Sequence variants of a minibinder against an HxlR family regulator

The target was an HxlR family transcriptional regulator from Bacteroidota.

Target sequence: MVEGNKIFYGKKACACAVSLDILGDRWTLIIIRDIFRGKNRFSQFLNESREGIASNIVVDRLKKLTSLDIINFRRKESDKKIKEYYLTDKGIDLYPIIYELQKWSIKHVEFEFTENTKKHNELTNELTAETFIEQFLDKYKKFRVEEFGL

Starting binder sequence: PANFNSVGGLSDEDFDLIMDAFYDSFDKSPPDLAAGVLKEMKKVGVSENITTEVLRLFFIEFAQ

Predicted starting complex, target first:
């Protein structure tokens, strides 16, 4: 059981293994990436998925991430009150991991780039990792203030 | 993954509402889950036929 914002692991462990127990499936970081990119509803996570995520996986991962306080949601003040998801400060701290995943695959794997990967590659040739990450996170934090007041 | 685009008349808004109700009922047995989702969708005016078809596709995908 998660108590407050702490995740209780309950045993001595390597920190990398602890992180992988939470993040180490294919879909968890993909959903976090999509929230960073401005997706915040089920239809967006599912219908705009390049990786073909299944609906049950979307539900399961959103519940997991919410229970761990990595993401949260609000219900819009509309008649229907659809859940709209956002990253908490804990979730925002995961962006450098996503940055390094992209850097590693661009360097070591031959694949066809999406437009997002092309743009990432161009900007990382011009900026240090620290500067790129800071600018990216500032943009997301402004988006979160504007859309969610947080 | 199931093709929810095949459900005629399904808007993104209706899909989001159905899946939100599914999320809230995820721990229930399939009959109780389906009944709860249908009840909630009736309250917000989402078609019972559309809701049933979405649930059918979801349960097919869930079984895989």

All structures and changes in binding described here were computed predictions, not laboratory measurements.

1. We begin with Asp16→Leu, in the binder's first helix. The aspartate formed a salt bridge with target Arg41, hydrogen-bonded to the side chain and backbone of Ser43, and touched Ile82. The edit was expected to hurt badly. The mutant could not be placed reliably on the target, probably because a leucine side chain supplies neither charge nor hydrogen bonds.

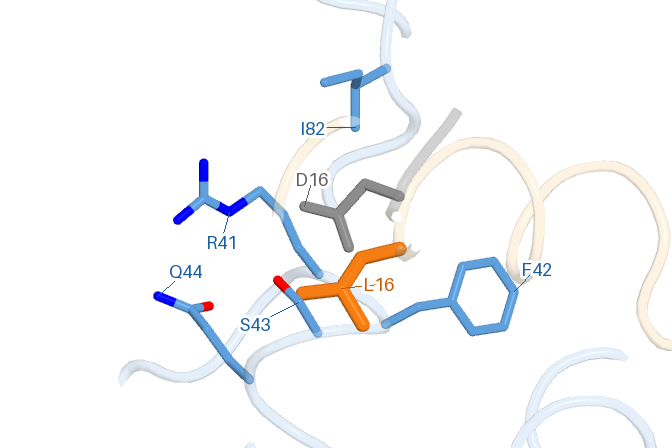
Asp16→Leu overlaid on the earlier pose near target Arg41 and Ser43, with the old side chain gray, the new one orange and target residues blue. The close-ups each come from a single predicted structure, whose polar contacts are dashed; the discussion ignores those that don't recur across predictions.

2. Pro1→Gln changed the binder's first residue, which rested against target Ala54. Predicted binding stayed about the same, so the starting sequence remained the working design. Glutamine touched target Gly52 instead, apparently trading one peripheral contact for another.

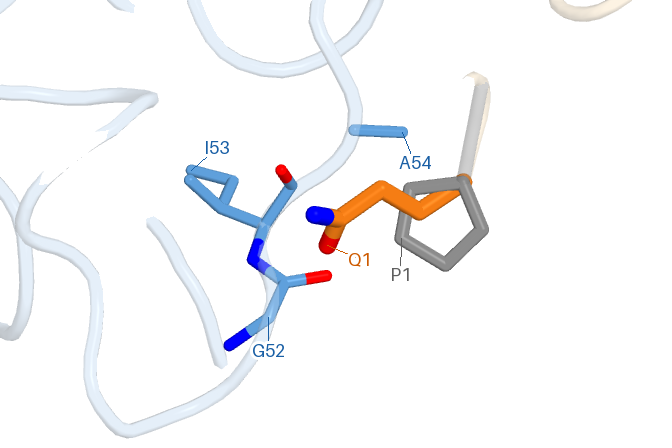
Pro1→Gln beside target Gly52, Ile53 and Ala54.

3. In the loop after the first helix, Phe26→Gln replaced a ring lying against target Val59 and Lys63. This was expected to make little difference, and phenylalanine stayed. Glutamine reached only Val59, suggesting that the ring's contact with Lys63 was dispensable.

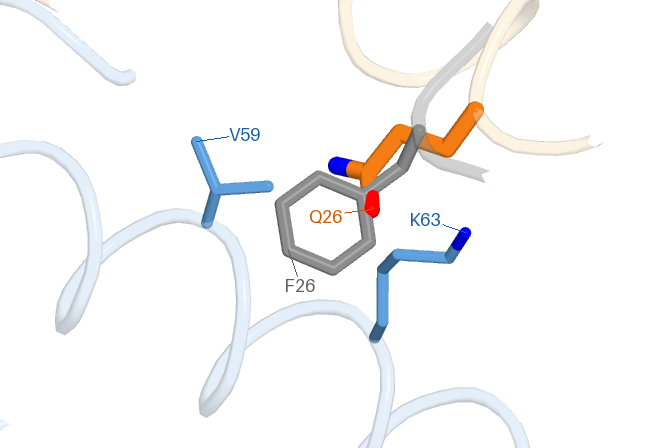
Phe26→Gln with target Val59 and Lys63.

4. Back in the first helix, Glu13→Trp altered a neighbor of target Lys80. It was expected to hurt severely, and no dependable bound arrangement emerged. An acid may suit that lysine, or the bulky indole may not have fitted.

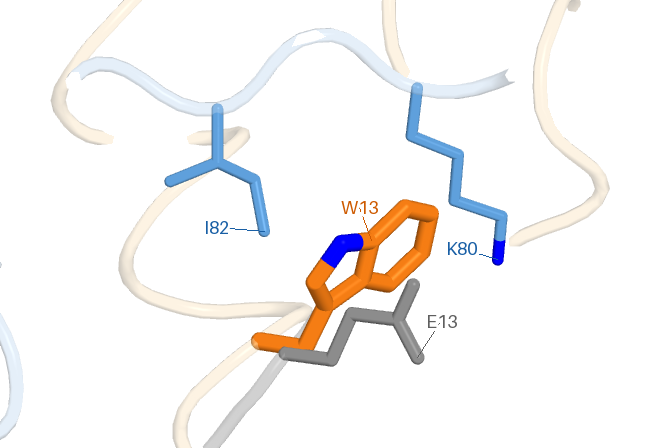
Glu13→Trp superimposed on the earlier pose, near target Lys80 and Ile82.

5. Further along that helix came Asp20→Trp. The aspartate sat against target Phe42 and Lys83, with hydrogen bonding that included the lysine's backbone. This edit was expected to hurt greatly. The binder's placement became uncertain, which could reflect crowding, lost hydrogen bonding or both.

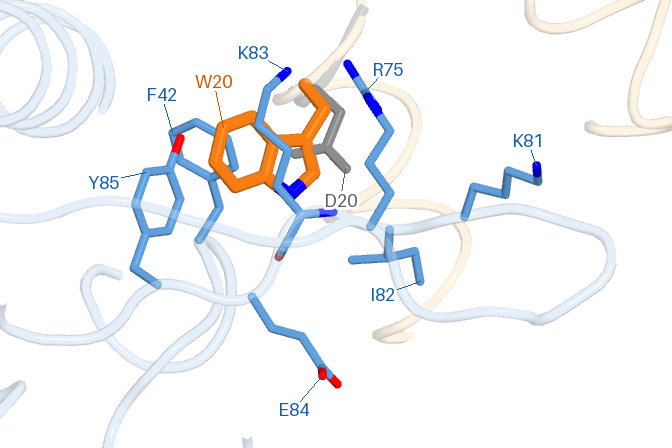
Asp20→Trp laid over the earlier pose, among target Phe42, Arg75 and Lys83.

6. Asp20→Leu put a side chain nearer aspartate's size at the same spot, by target Phe42 and Lys83. It too was expected to hurt badly, and again there was no convincing complex. Bulk alone now seemed a poor explanation, since both replacements removed a carboxylate able to accept a hydrogen bond from the target backbone.

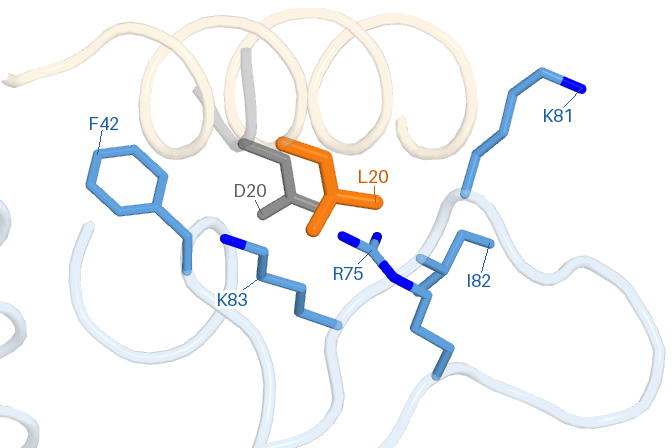
Asp20→Leu with target Phe42, Arg75 and Lys83.

7. In the binder's third helix, Phe62→Met exchanged a ring that leaned on target Asn56. The edit was expected to help, and this mutant became the working design. Methionine kept that contact, while binder Pro1 gained one with target Gly52. A flexible chain may have settled against the polar asparagine more easily than a rigid ring.

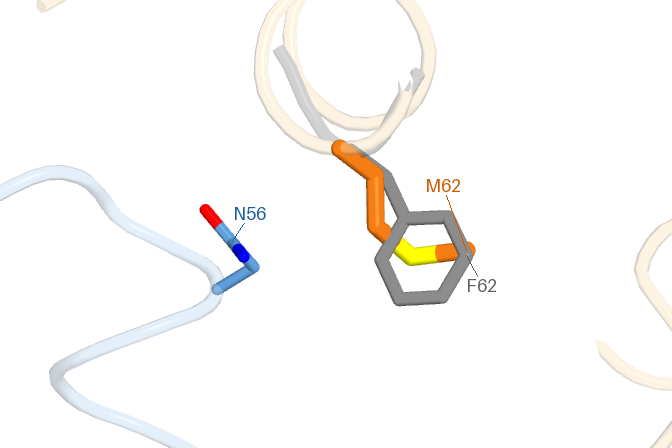
Phe62→Met next to target Asn56.

8. Phe15→Leu trimmed a first-helix residue touching target Ser43 and Leu46. Expected to help, it joined Met62 in the working design. Leucine retained both partners, and binder Met19 now reached target Leu46 as well. The smaller side chain plausibly let its neighbor move closer.

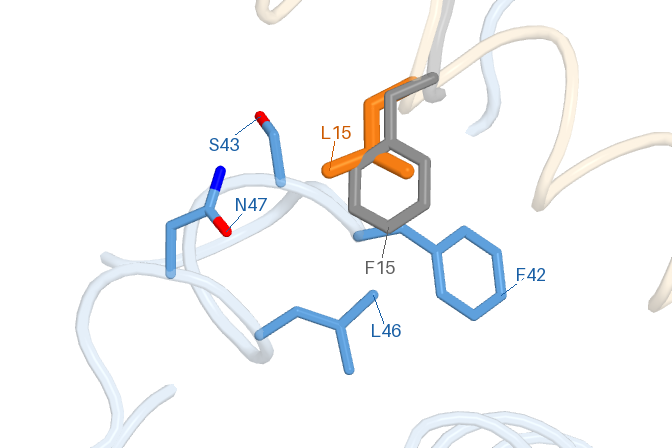
Phe15→Leu near target Phe42, Ser43 and Leu46.

9. One helical turn away, Asp12→Gln changed another residue adjoining target Ser43. This was expected to hurt, and aspartate was retained. Glutamine still met Ser43, and binder Asp16 added a contact there, but binder Leu15 and Met19 lost target Leu46, and Pro1 lost target Gly52. The longer, neutral side chain may have shifted the helix and loosened its hydrophobic packing.

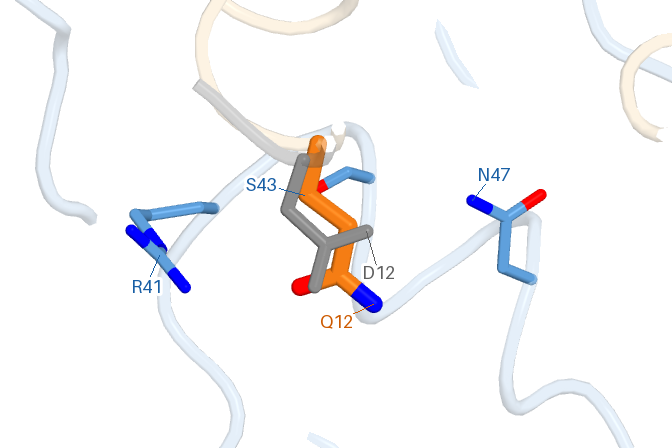
Asp12→Gln with target Arg41, Ser43 and Asn47.

10. Glu61→Asp shortened a third-helix acid that touched target Ala54 and hydrogen-bonded to the backbone and side chain of Ser55. The edit was expected to help and was carried forward. Aspartate preserved those interactions. Elsewhere, binder Pro1 gained target Ala54 and binder Phe58 gained target Val59, although binder Tyr23 lost target Tyr85. A shorter chain may make the same hydrogen bonds while giving up less freedom of movement.

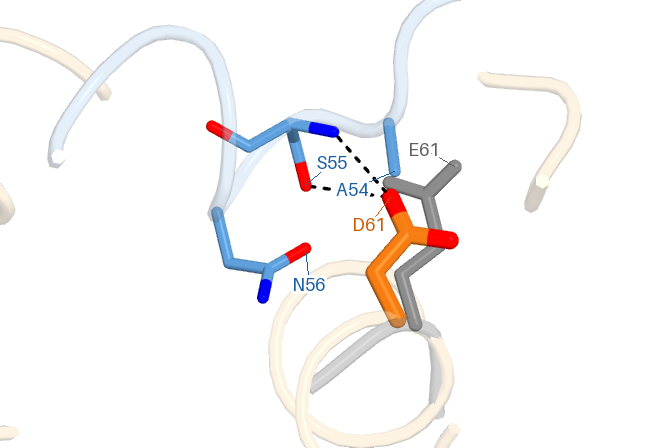
Glu61→Asp beside target Ala54, Ser55 and Asn56.

11. Asp16→Tyr returned to the acid paired with target Arg41, which here also touched Ile82 and hydrogen-bonded to the Ser43 side chain and the backbone of Phe42 and Ser43. Tyrosine was expected to hurt severely, and the mutant had no trustworthy bound position. Like leucine, it presumably could not replace a compact, charged acceptor, despite its hydroxyl.

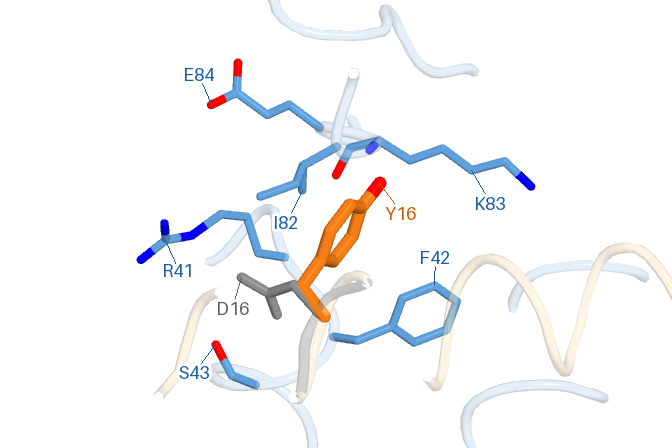
Asp16→Tyr overlaid on the earlier pose, near target Arg41, Phe42 and Ser43.

12. Asp61→Pro replaced the aspartate lying by target Ala54 and hydrogen-bonded to Ser55. It was expected to hurt greatly. Proline made no consistent target contact, and the interface rearranged: among other shifts, binder Phe58 lost target Asn56 and binder Asp20 lost packing against target Lys83, while binder Phe22 gained target Asn56 and Val59. Losing the Ser55 hydrogen bonds was the likely cause, perhaps compounded by proline straining the helix.

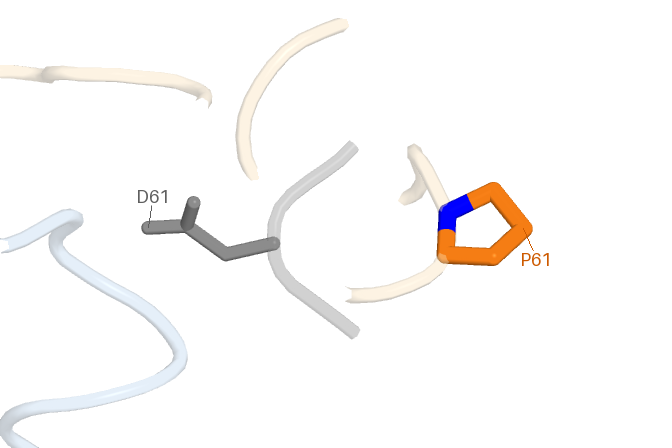
Asp61→Pro, with the old binder laid onto the new pose and no target residue near enough to draw.

13. Asp61→Ile swapped that same partner of target Ser55 for a branched hydrocarbon. This too was expected to hurt badly, so Asp61 stayed. Isoleucine touched target Asn56, and binder Asn3 found backbone hydrogen bonds at target Ile53 and Ser55, but binder Pro1, Phe4 and Asp20 all lost contacts. Together with the proline mutant, this pointed to the acid's hydrogen bonds as the important feature.

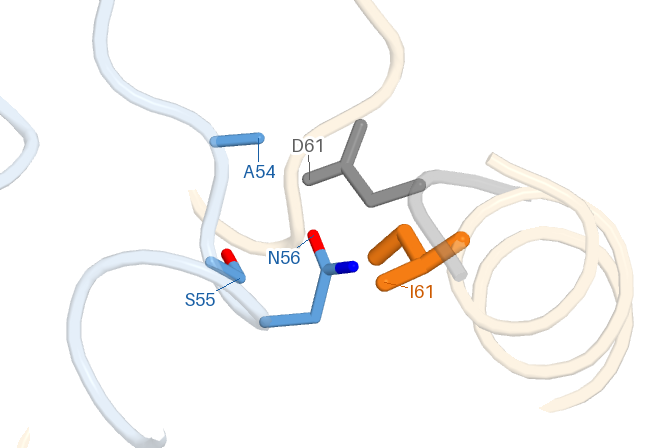
Asp61→Ile with target Ala54, Ser55 and Asn56.

14. Ser6→Glu added a charge at a binder loop position that had no lasting contact with the target. The edit was expected neither to help nor to hurt, and was not kept. Glutamate also stayed clear of the target, which probably explained the indifference.

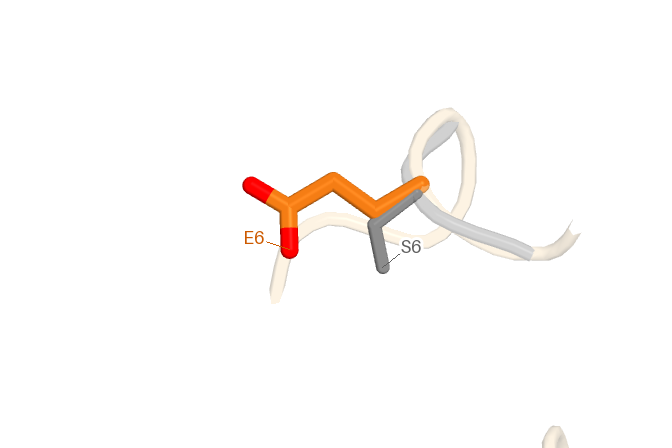
Ser6→Glu, with no target residue close enough to show.

15. Phe22→Ile changed a first-helix ring that only grazed target Val59. It was expected to help, and it entered the working design. Isoleucine brushed Val59 just as lightly, and binder Phe58 lost its contact with that valine, so the contacts did not explain the gain.

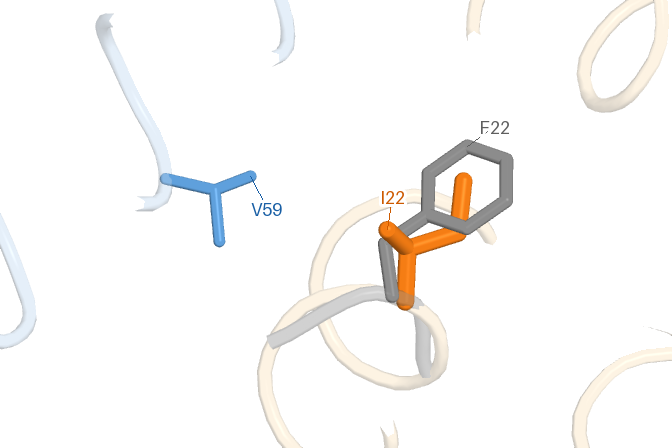
Phe22→Ile near target Val59.

16. Leu17→Glu introduced an acid where a first-helix leucine lay against target Lys80 and Ile82. Expected binding was essentially unchanged, and leucine stayed. Glutamate touched only Ile82 and formed no salt bridge, a reminder that a nearby lysine does not guarantee pairing.

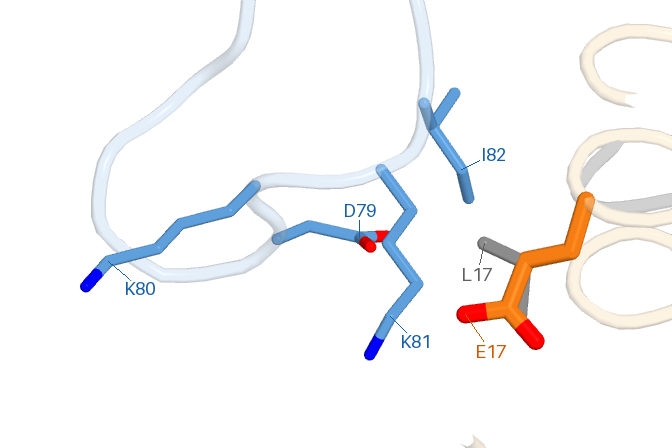
Leu17→Glu beside target Lys80, Lys81 and Ile82.

The best design overall carried Phe15→Leu/Phe22→Ile/Glu61→Asp/Phe62→Met. It was predicted to bind far better than the starting binder, with a confidently modelled interface.

Final binder sequence: PANFNSVGGLSDEDLDLIMDAIYDSFDKSPPDLAAGVLKEMKKVGVSENITTEVLRLFFIDMAQ

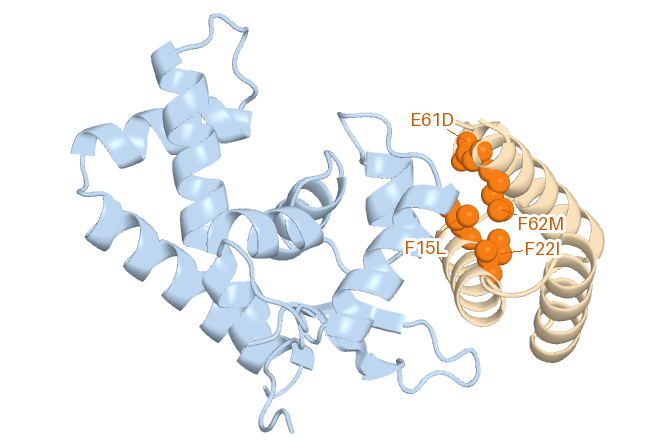
The whole final complex, with the target pale blue, the binder pale orange and side chains that differ from the start as orange spheres.

So what did this target want from a binder? Above all, the predictions favored short acids placed to hydrogen-bond with its backbone: Asp16 at target Phe42 and Ser43, with a salt bridge to Arg41, Asp20 at target Lys83, and Asp61 at target Ser55. They also favored keeping binder Asp12 and Glu13, the latter paired with target Lys80 in the final model.

Around those acids, they preferred nonaromatic hydrophobic side chains to phenylalanine at three binder positions: leucine at 15, isoleucine at 22 and methionine at 62. Binder Met19 and Tyr23 together covered target Phe42, Leu46, Val59 and Leu62, though neither was edited. Binder positions 1, 6, 17 and 26 each tolerated the one polar replacement tried, without predicted benefit. The thing to avoid, by these predictions, was trading the acid at binder position 13, 16, 20 or 61 for a hydrophobic or aromatic residue.